User: The target is a NIPSNAP domain-containing protein from a Chloroflexota bacterium: MAIINRRTFYAKVGQAGPLVAHLREFGKITAQHGMALKQRILTDHQSGRTDRVVWEWEVESMAELDMEALVAGNQAAADAFSKWERTMNGMIEYAEVENWKVE
The starting binder is a nanobody: QVQLVESGGGLVQAGGSLRLSCAASGSNISDHPVGWYRQAPGKQRELVAAIGLFFDKEYADSVKGRFTISRDNAKNTVYLQMNSLKPGDTAVYYCNLRIARGGRPYDYWGQGTQVTVSS

Here is the predicted structure of the unmutated complex.
């Protein structure tokens, strides 16, 4: 069963572009630690919502979204992701989350 | 509807330990920032510990090294392990879940659980 976890970030003024680049860095960190992540990053295309950045993960179960489980036993990965998250928090006001089942 | 129910508070002697639990329903805690706040009589509610959007943790300076926030995503429950308790930790402890909807953030709170630390 495929699930789309969609996070809609509301970027701080001037931070949407940097946020896109930073979300790509998450993929590099996962690759460095042998983790697979089926993700895509979406931004506004001529719809007037340039303050939003959408990040989608496609997974087979909700358990695959458990970040603590993903880094269990791998302190280097946990530290890298924690540092990554602290930087991301400076770019956003907040994020909305939706989980969609693919029929 | 989002509901949070705290438990695990009580009376404990200084130096003792308690574990608080916050059972959530109506939302998945792994998707949102969660935290513990406390309020003593006549004082403002203050942050004790929080987990961010993913897993970055923050603690008030007064509790670092003594308190540990954690969550069990399968049980949709967040915990606060409180060790080496001091009388100054006496307060009502509240669980918080911060959910953004419709372009704005909302804070959901439990009813609180009393922690009393005797000297």
């Amino acid at each position: 069963m495929a699930i789309i976890n969609r996070r809609t970030f509301y970027a701080k003024v001037g931070q949407a572009g940097p946020l896109v680049a930073h979300l790509r860095e998450f993929g590099k960190i996962t690759a460095q630690h042998g983790m697979a992540l089926k993700q895509r990053i979406l931004t506004d295309h001529q719809s007037g919502r340039t303050d939003r950045v959408v990040w989608e993960w496609e997974v087979e179960s909700m358990a695959e979204l458990d970040m603590e489980a993903l880094v269990a036993g791998n302190q280097a990965a946990a530290d890298a992701f924690s540092k990554w998250e602290r930087t991301m928090n400076g770019m956003i006001e907040y994020a909305e989350v939706e989980n969609w089942k693919v029929e | 509807q989002v509901q949070l129910v705290e438990s695990g508070g009580g009376l404990v002697q200084a130096g003792g330990s308690l574990r608080l639990s916050c059972a959530a329903s109506g939302s998945n805690i792994s998707d949102h920032p969660v935290g513990w706040y406390r309020q003593a009589p006549g004082k403002q509610r203050e942050l004790v510990a929080a987990i961010g959007l993913f897993f970055d943790k923050e603690y008030a300076d007064s509790v670092k090294g003594r308190f540990t926030i954690s969550r069990d995503n399968a049980k949709n429950t967040v915990y606060l392990q409180m060790n080496s308790l001091k009388p100054g930790d006496t307060a009502v402890y509240y669980c918080n879940l911060r959910i953004a909807r419709g372009g704005r953030p909302y804070d959901y709170w439990g009813q609180g659980t009393q922690v009393t630390v005797s000297s």
Where do they meet?

Expert: Numbering each chain sequentially, the binder's CDR2 residues L53 to D56 sit against target helices around M67 and E85. CDR1 and CDR3 meet a strand running through target Y94, E96 and V97, while framework R71 and N73 reach target E68 and D66. All structures here, and all verdicts on binding, are computed rather than measured.

User: Does the G102Y/R104K variant make the binder less sticky?

Expert: No, it is predicted to be about equally sticky. In CDR3, Y102 keeps glycine's backbone hydrogen bond to target E96, while K104 loses arginine's to target Y94. The starting design remains the baseline.

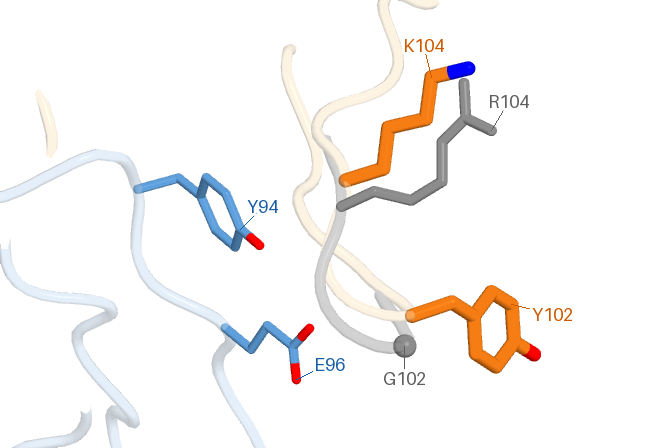
G102Y/R104K beside target Y94 and E96, with old side chains gray, new ones orange and target residues blue. Dashes in these pictures mark polar contacts in a single prediction; only those that persist from model to model count as bonds in the text.

User: Is P105R expected to increase affinity?

Expert: Yes, an increase is expected, and this becomes the baseline. Proline and arginine at this CDR3 position both rest against target Y94, and binder F55 gains contact with target F26. Arginine may suit the aromatic ring or free the loop, but the contacts don't settle why.

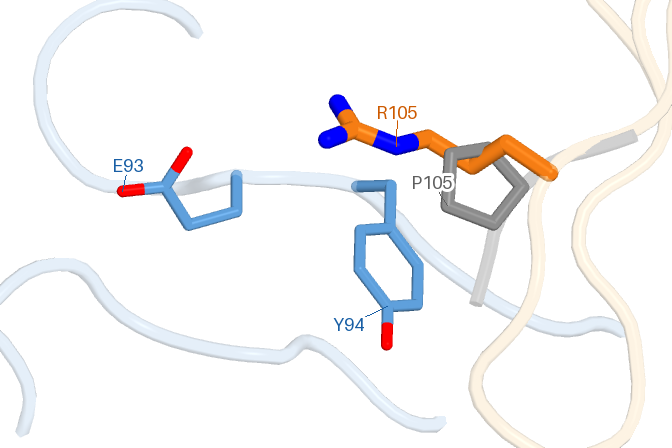
P105R with target E93 and Y94.

User: Does G52A leave binding intact?

Expert: Yes, predicted binding is essentially untouched. In CDR2, glycine grazes target E85, and alanine only brushes E85 and N89. Binder L53 slips off target A95. The baseline stands.

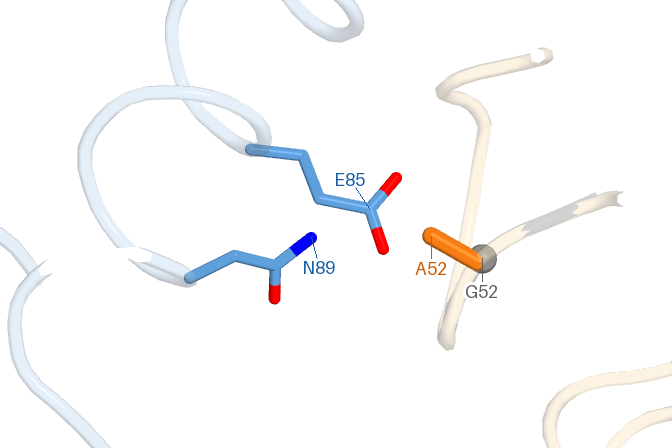
G52A with target E85 and N89.

User: What does D56N/R105K do to the strength of the complex?

Expert: Nothing notable in the model, so neither mutation is kept. N56 replaces the salt bridge to target R86 with a hydrogen bond, and K105 still lies against target Y94. The negative charge at binder position 56 seems dispensable.

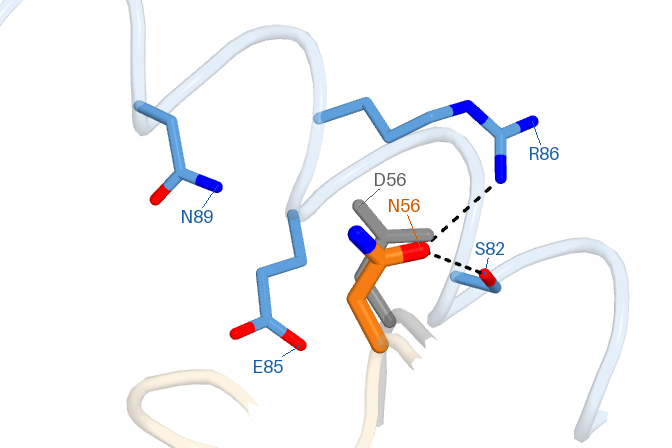
D56N with target S82, E85, R86 and N89.

User: Does D31Y make this a better binder?

Expert: No, it is predicted to be no different, and the baseline holds. This CDR1 residue gives up its hydrogen bond to target N99, keeps V97, and gains contact with M62 and L65 plus a backbone bond to R7. The gains and loss may cancel.

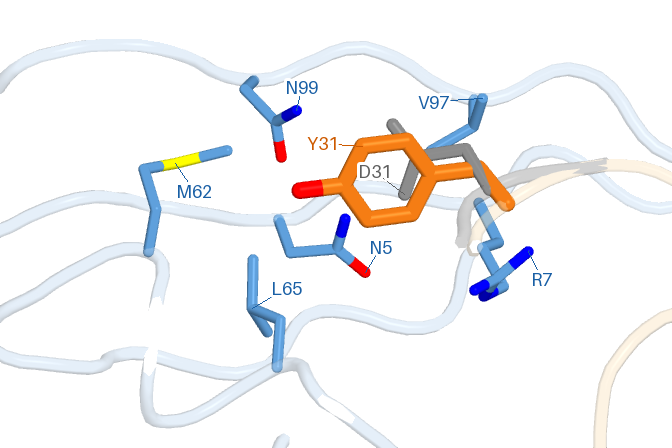
D31Y with target R7, M62, L65, V97 and N99.

User: Does G52M reduce how well the binder holds on?

Expert: No, the modelled hold is about the same, so glycine stays. Like alanine, methionine only skims target E85 and N89, while neighboring CDR2 contacts shuffle. The extra length apparently finds nothing to fill.

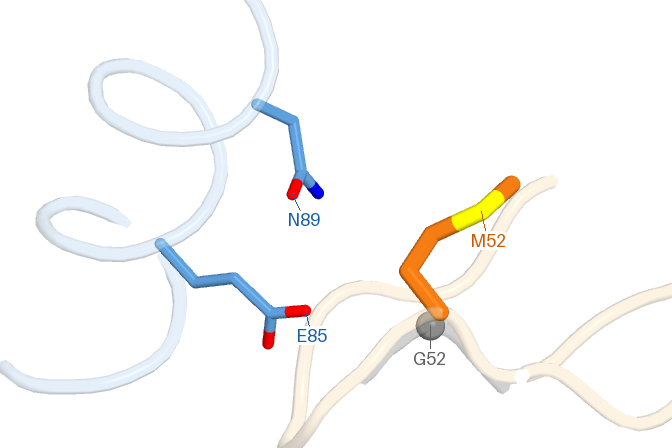
G52M with target E85 and N89.

User: Is the binder less sticky with F54Q/R105Y?

Expert: Yes, it is predicted to be far less sticky, and both mutations are dropped. Binder F54 nestles among target R7, W55, M67, W84, E85 and M88, whereas glutamine keeps only the backbone bond to E85. Y105 retains target Y94 and adds a hydrogen bond to the backbone of E93. Vacating a largely hydrophobic pocket is the likelier cause, though this pair cannot separate the effects.

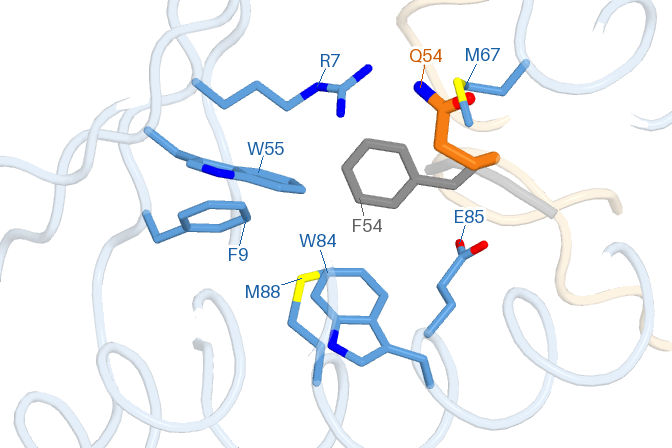
F54Q with target R7, W55, M67, W84, E85 and M88.

User: Should N28R/D56Y raise affinity?

Expert: Yes, a rise is expected, and both mutations join P105R in the baseline. In CDR1, R28 leans on target M62, which asparagine hardly reaches. Y56 loses the salt bridge to target R86 and the hydrogen bond to S82, but still lies against E85 and R86. Binder F54 also shifts toward target F26, away from R7 and M88. Larger side chains may cover the surface better, but neither mutation can be credited alone.

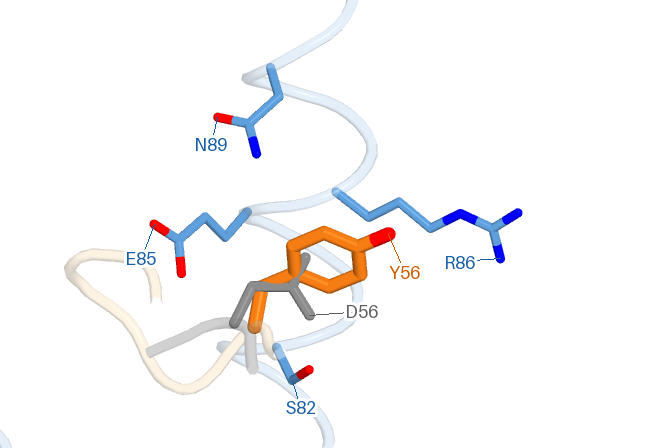
D56Y with target S82, E85, R86 and N89.

User: Does binding survive R28Y/G103R intact?

Expert: No, predicted binding is severely impaired, and the baseline stays. Y28 still contacts target M62. R103, however, loses glycine's backbone bond to target E96 and brings its positive charge near target R52. Repulsion or a distorted CDR3 could contribute, though the effect of R28Y is not separated out.

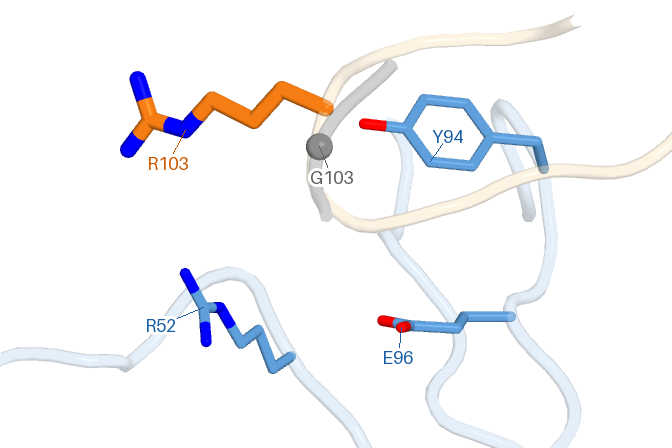
G103R with target R52, Y94 and E96.

User: How does F54L/Y56H affect the strength of the complex?

Expert: The predicted strength hardly moves, so the baseline is unchanged. L54 keeps target W55, M67 and W84, losing F26 and W57 but reaching R7. H56 preserves tyrosine's contacts and adds a hydrogen bond to target S82. In this pairing, a smaller hydrophobic side chain seems adequate for the pocket.

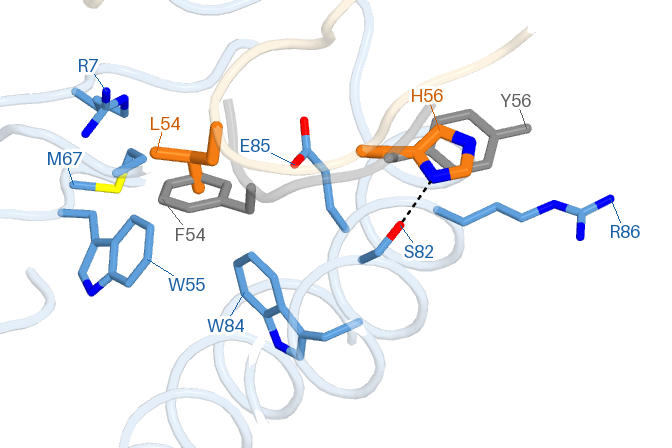
F54L/Y56H with target W55, M67, S82, W84, E85 and R86.

User: Is the binder any better with G102D?

Expert: No, it comes out much the same in the predictions, and glycine stays. Aspartate loses the backbone bond to target E96 and scarcely touches it, which suggests that bond is not essential.

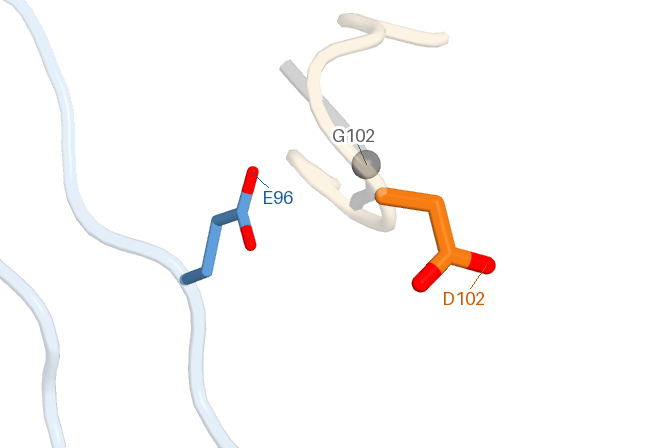
G102D with target E96.

User: Does F54Q alone loosen the hold?

Expert: Yes, the predicted hold is reduced, so F54 stays. Glutamine touches target R7 and keeps the backbone bond to E85, but loses F26, W55, W57, M67 and W84. With no second mutation involved, this supports the idea that a polar amide is a poor fit among these aromatic and methionine side chains.

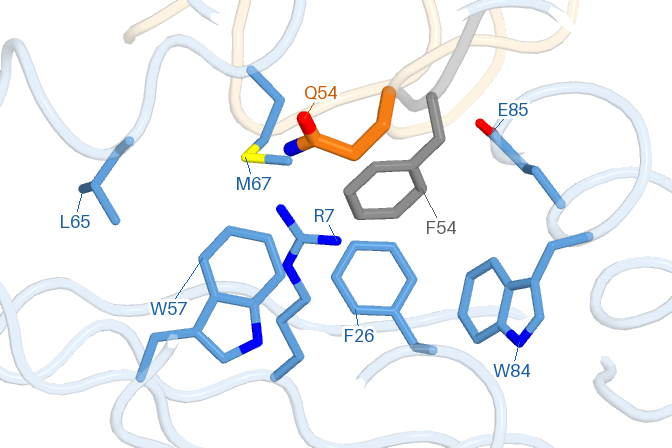
F54Q with target R7, F26, W57, M67, W84 and E85.

User: Does R28H/G102P cost any stickiness?

Expert: Yes, a large loss is predicted, and neither mutation is kept. H28 has no stable contact with the target, giving up M62. P102 trades the backbone bond to target E96 for contact with Y94. Since G102D loses that bond harmlessly, proline's rigid backbone or the lost M62 contact is a more plausible cause.

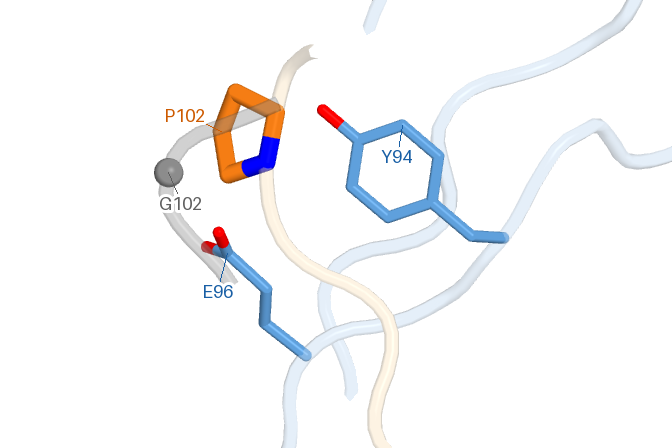
G102P with target Y94 and E96, the old binder overlaid on the new pose.

User: Is higher affinity expected from Y56D/G103R?

Expert: No, a decrease is expected, so the baseline stands. D56 restores the salt bridge to target R86. R103 loses the backbone bond to target E96, though it gains one to Y94, contacts Y10 and Y94, and pairs with D51 while sitting near the like-charged R49. New salt bridges evidently do not guarantee a gain. Both G103R variants fare poorly, but each carries another mutation.

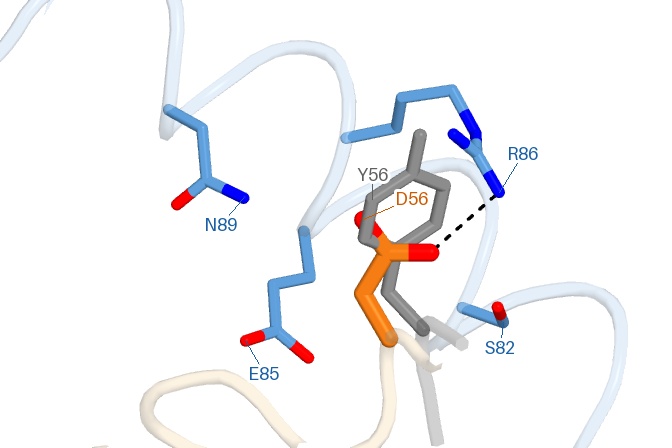
Y56D with target S82, E85, R86 and N89.

User: Does F55L preserve binding?

Expert: Yes, and it improves predicted binding, making this the baseline. Leucine keeps target M67, E68, V71 and F81 and the backbone bond to E85, but lets go of A78 and S82. Binder F54 regains target R7 and M88 while leaving F26 and M67, and binder L53 regains target A95. The smaller side chain may let CDR2 settle more comfortably, though similar shifts also occur in weaker variants.

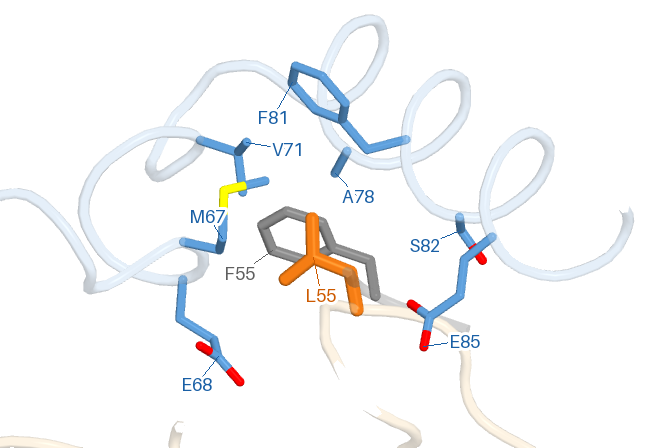
F55L with target M67, E68, V71, A78, F81, S82 and E85.

User: What does R104K alone do to the complex?

Expert: Nothing notable to its computed strength, so arginine stays. Either side chain only grazes target Y94 and E96, leaving little for this conservative swap to alter.

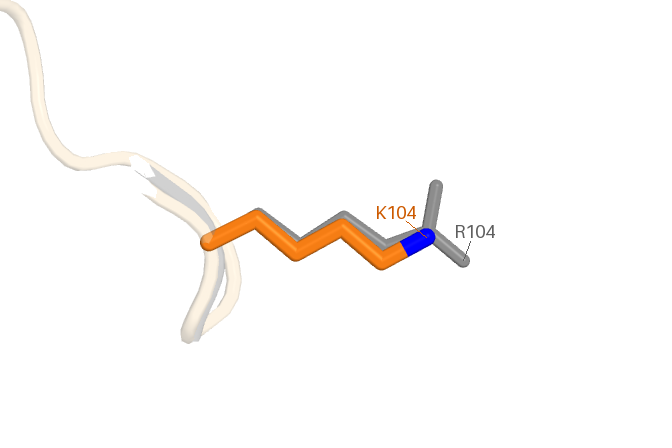
R104K, with no target residue close enough to be drawn.

User: Does L55I make a better binder?

Expert: No, it is predicted to be about as good, and leucine stays. Isoleucine keeps target M67, E68 and F81, exchanging V71 for A78 and S82. The patch seems to accept either aliphatic shape.

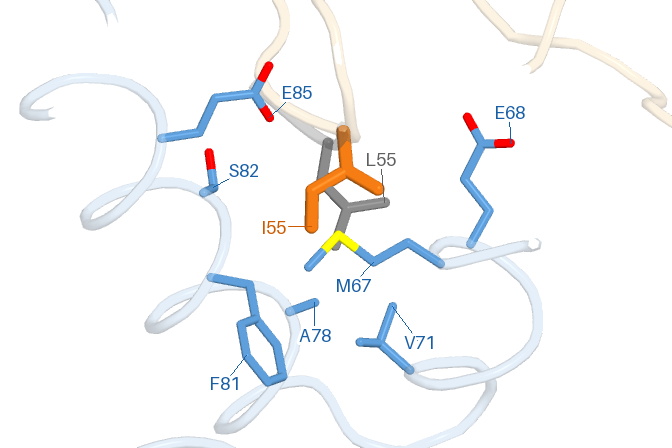
L55I with target M67, E68, V71, A78, F81 and S82.

User: Does R101Y weaken the hold?

Expert: No, the modelled hold is essentially unaffected, and the baseline remains. Both residues at this CDR3 position make only glancing contact with target E96, so their chemistry probably matters little.

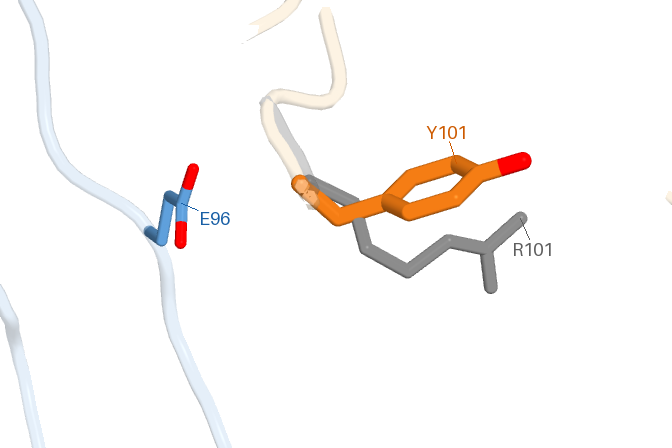
R101Y with target E96.

User: Which design is best overall, and what does this target want?

Expert: The best is N28R/F55L/D56Y/P105R, predicted to bind far better than the start, with a confidently modelled interface: QVQLVESGGGLVQAGGSLRLSCAASGSRISDHPVGWYRQAPGKQRELVAAIGLFLYKEYADSVKGRFTISRDNAKNTVYLQMNSLKPGDTAVYYCNLRIARGGRRYDYWGQGTQVTVSS

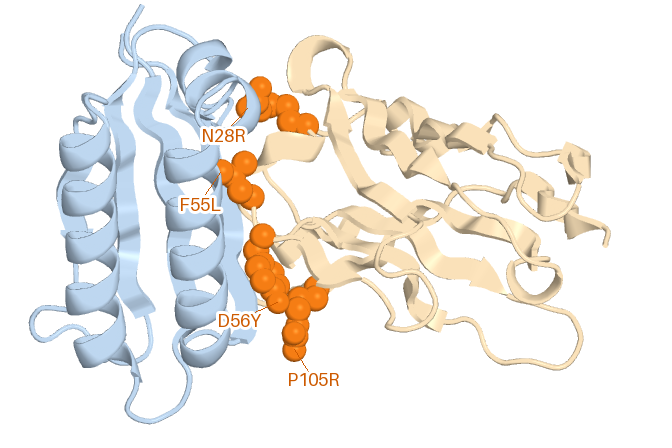
The whole final complex, with the target pale blue, the binder pale orange and the mutated side chains as orange spheres.

The predictions favor a hydrophobic CDR2 tip, held by backbone bonds from binder residues 53 to 56 to target E85. Position 54 wants a nonpolar side chain for the pocket at target W55 and W84: phenylalanine, or leucine when paired with H56. Position 55 does best with leucine or isoleucine against target M67 and F81.

Around that core, the predictions favor R28 on target M62 together with Y56 along target E85 and R86, where a salt bridge appears unnecessary. They also favor arginine over proline at binder position 105, beside target Y94, with lysine tolerated alongside N56. The framework contacts with target D66 and E68 persist but are untested by mutation.

The mutations tried at binder positions 31, 52, 101 and 104 change little. The predictions argue against glutamine at 54 and, less certainly because they appear only in pairs, against arginine in place of G103, proline at 102, and histidine or tyrosine in place of R28.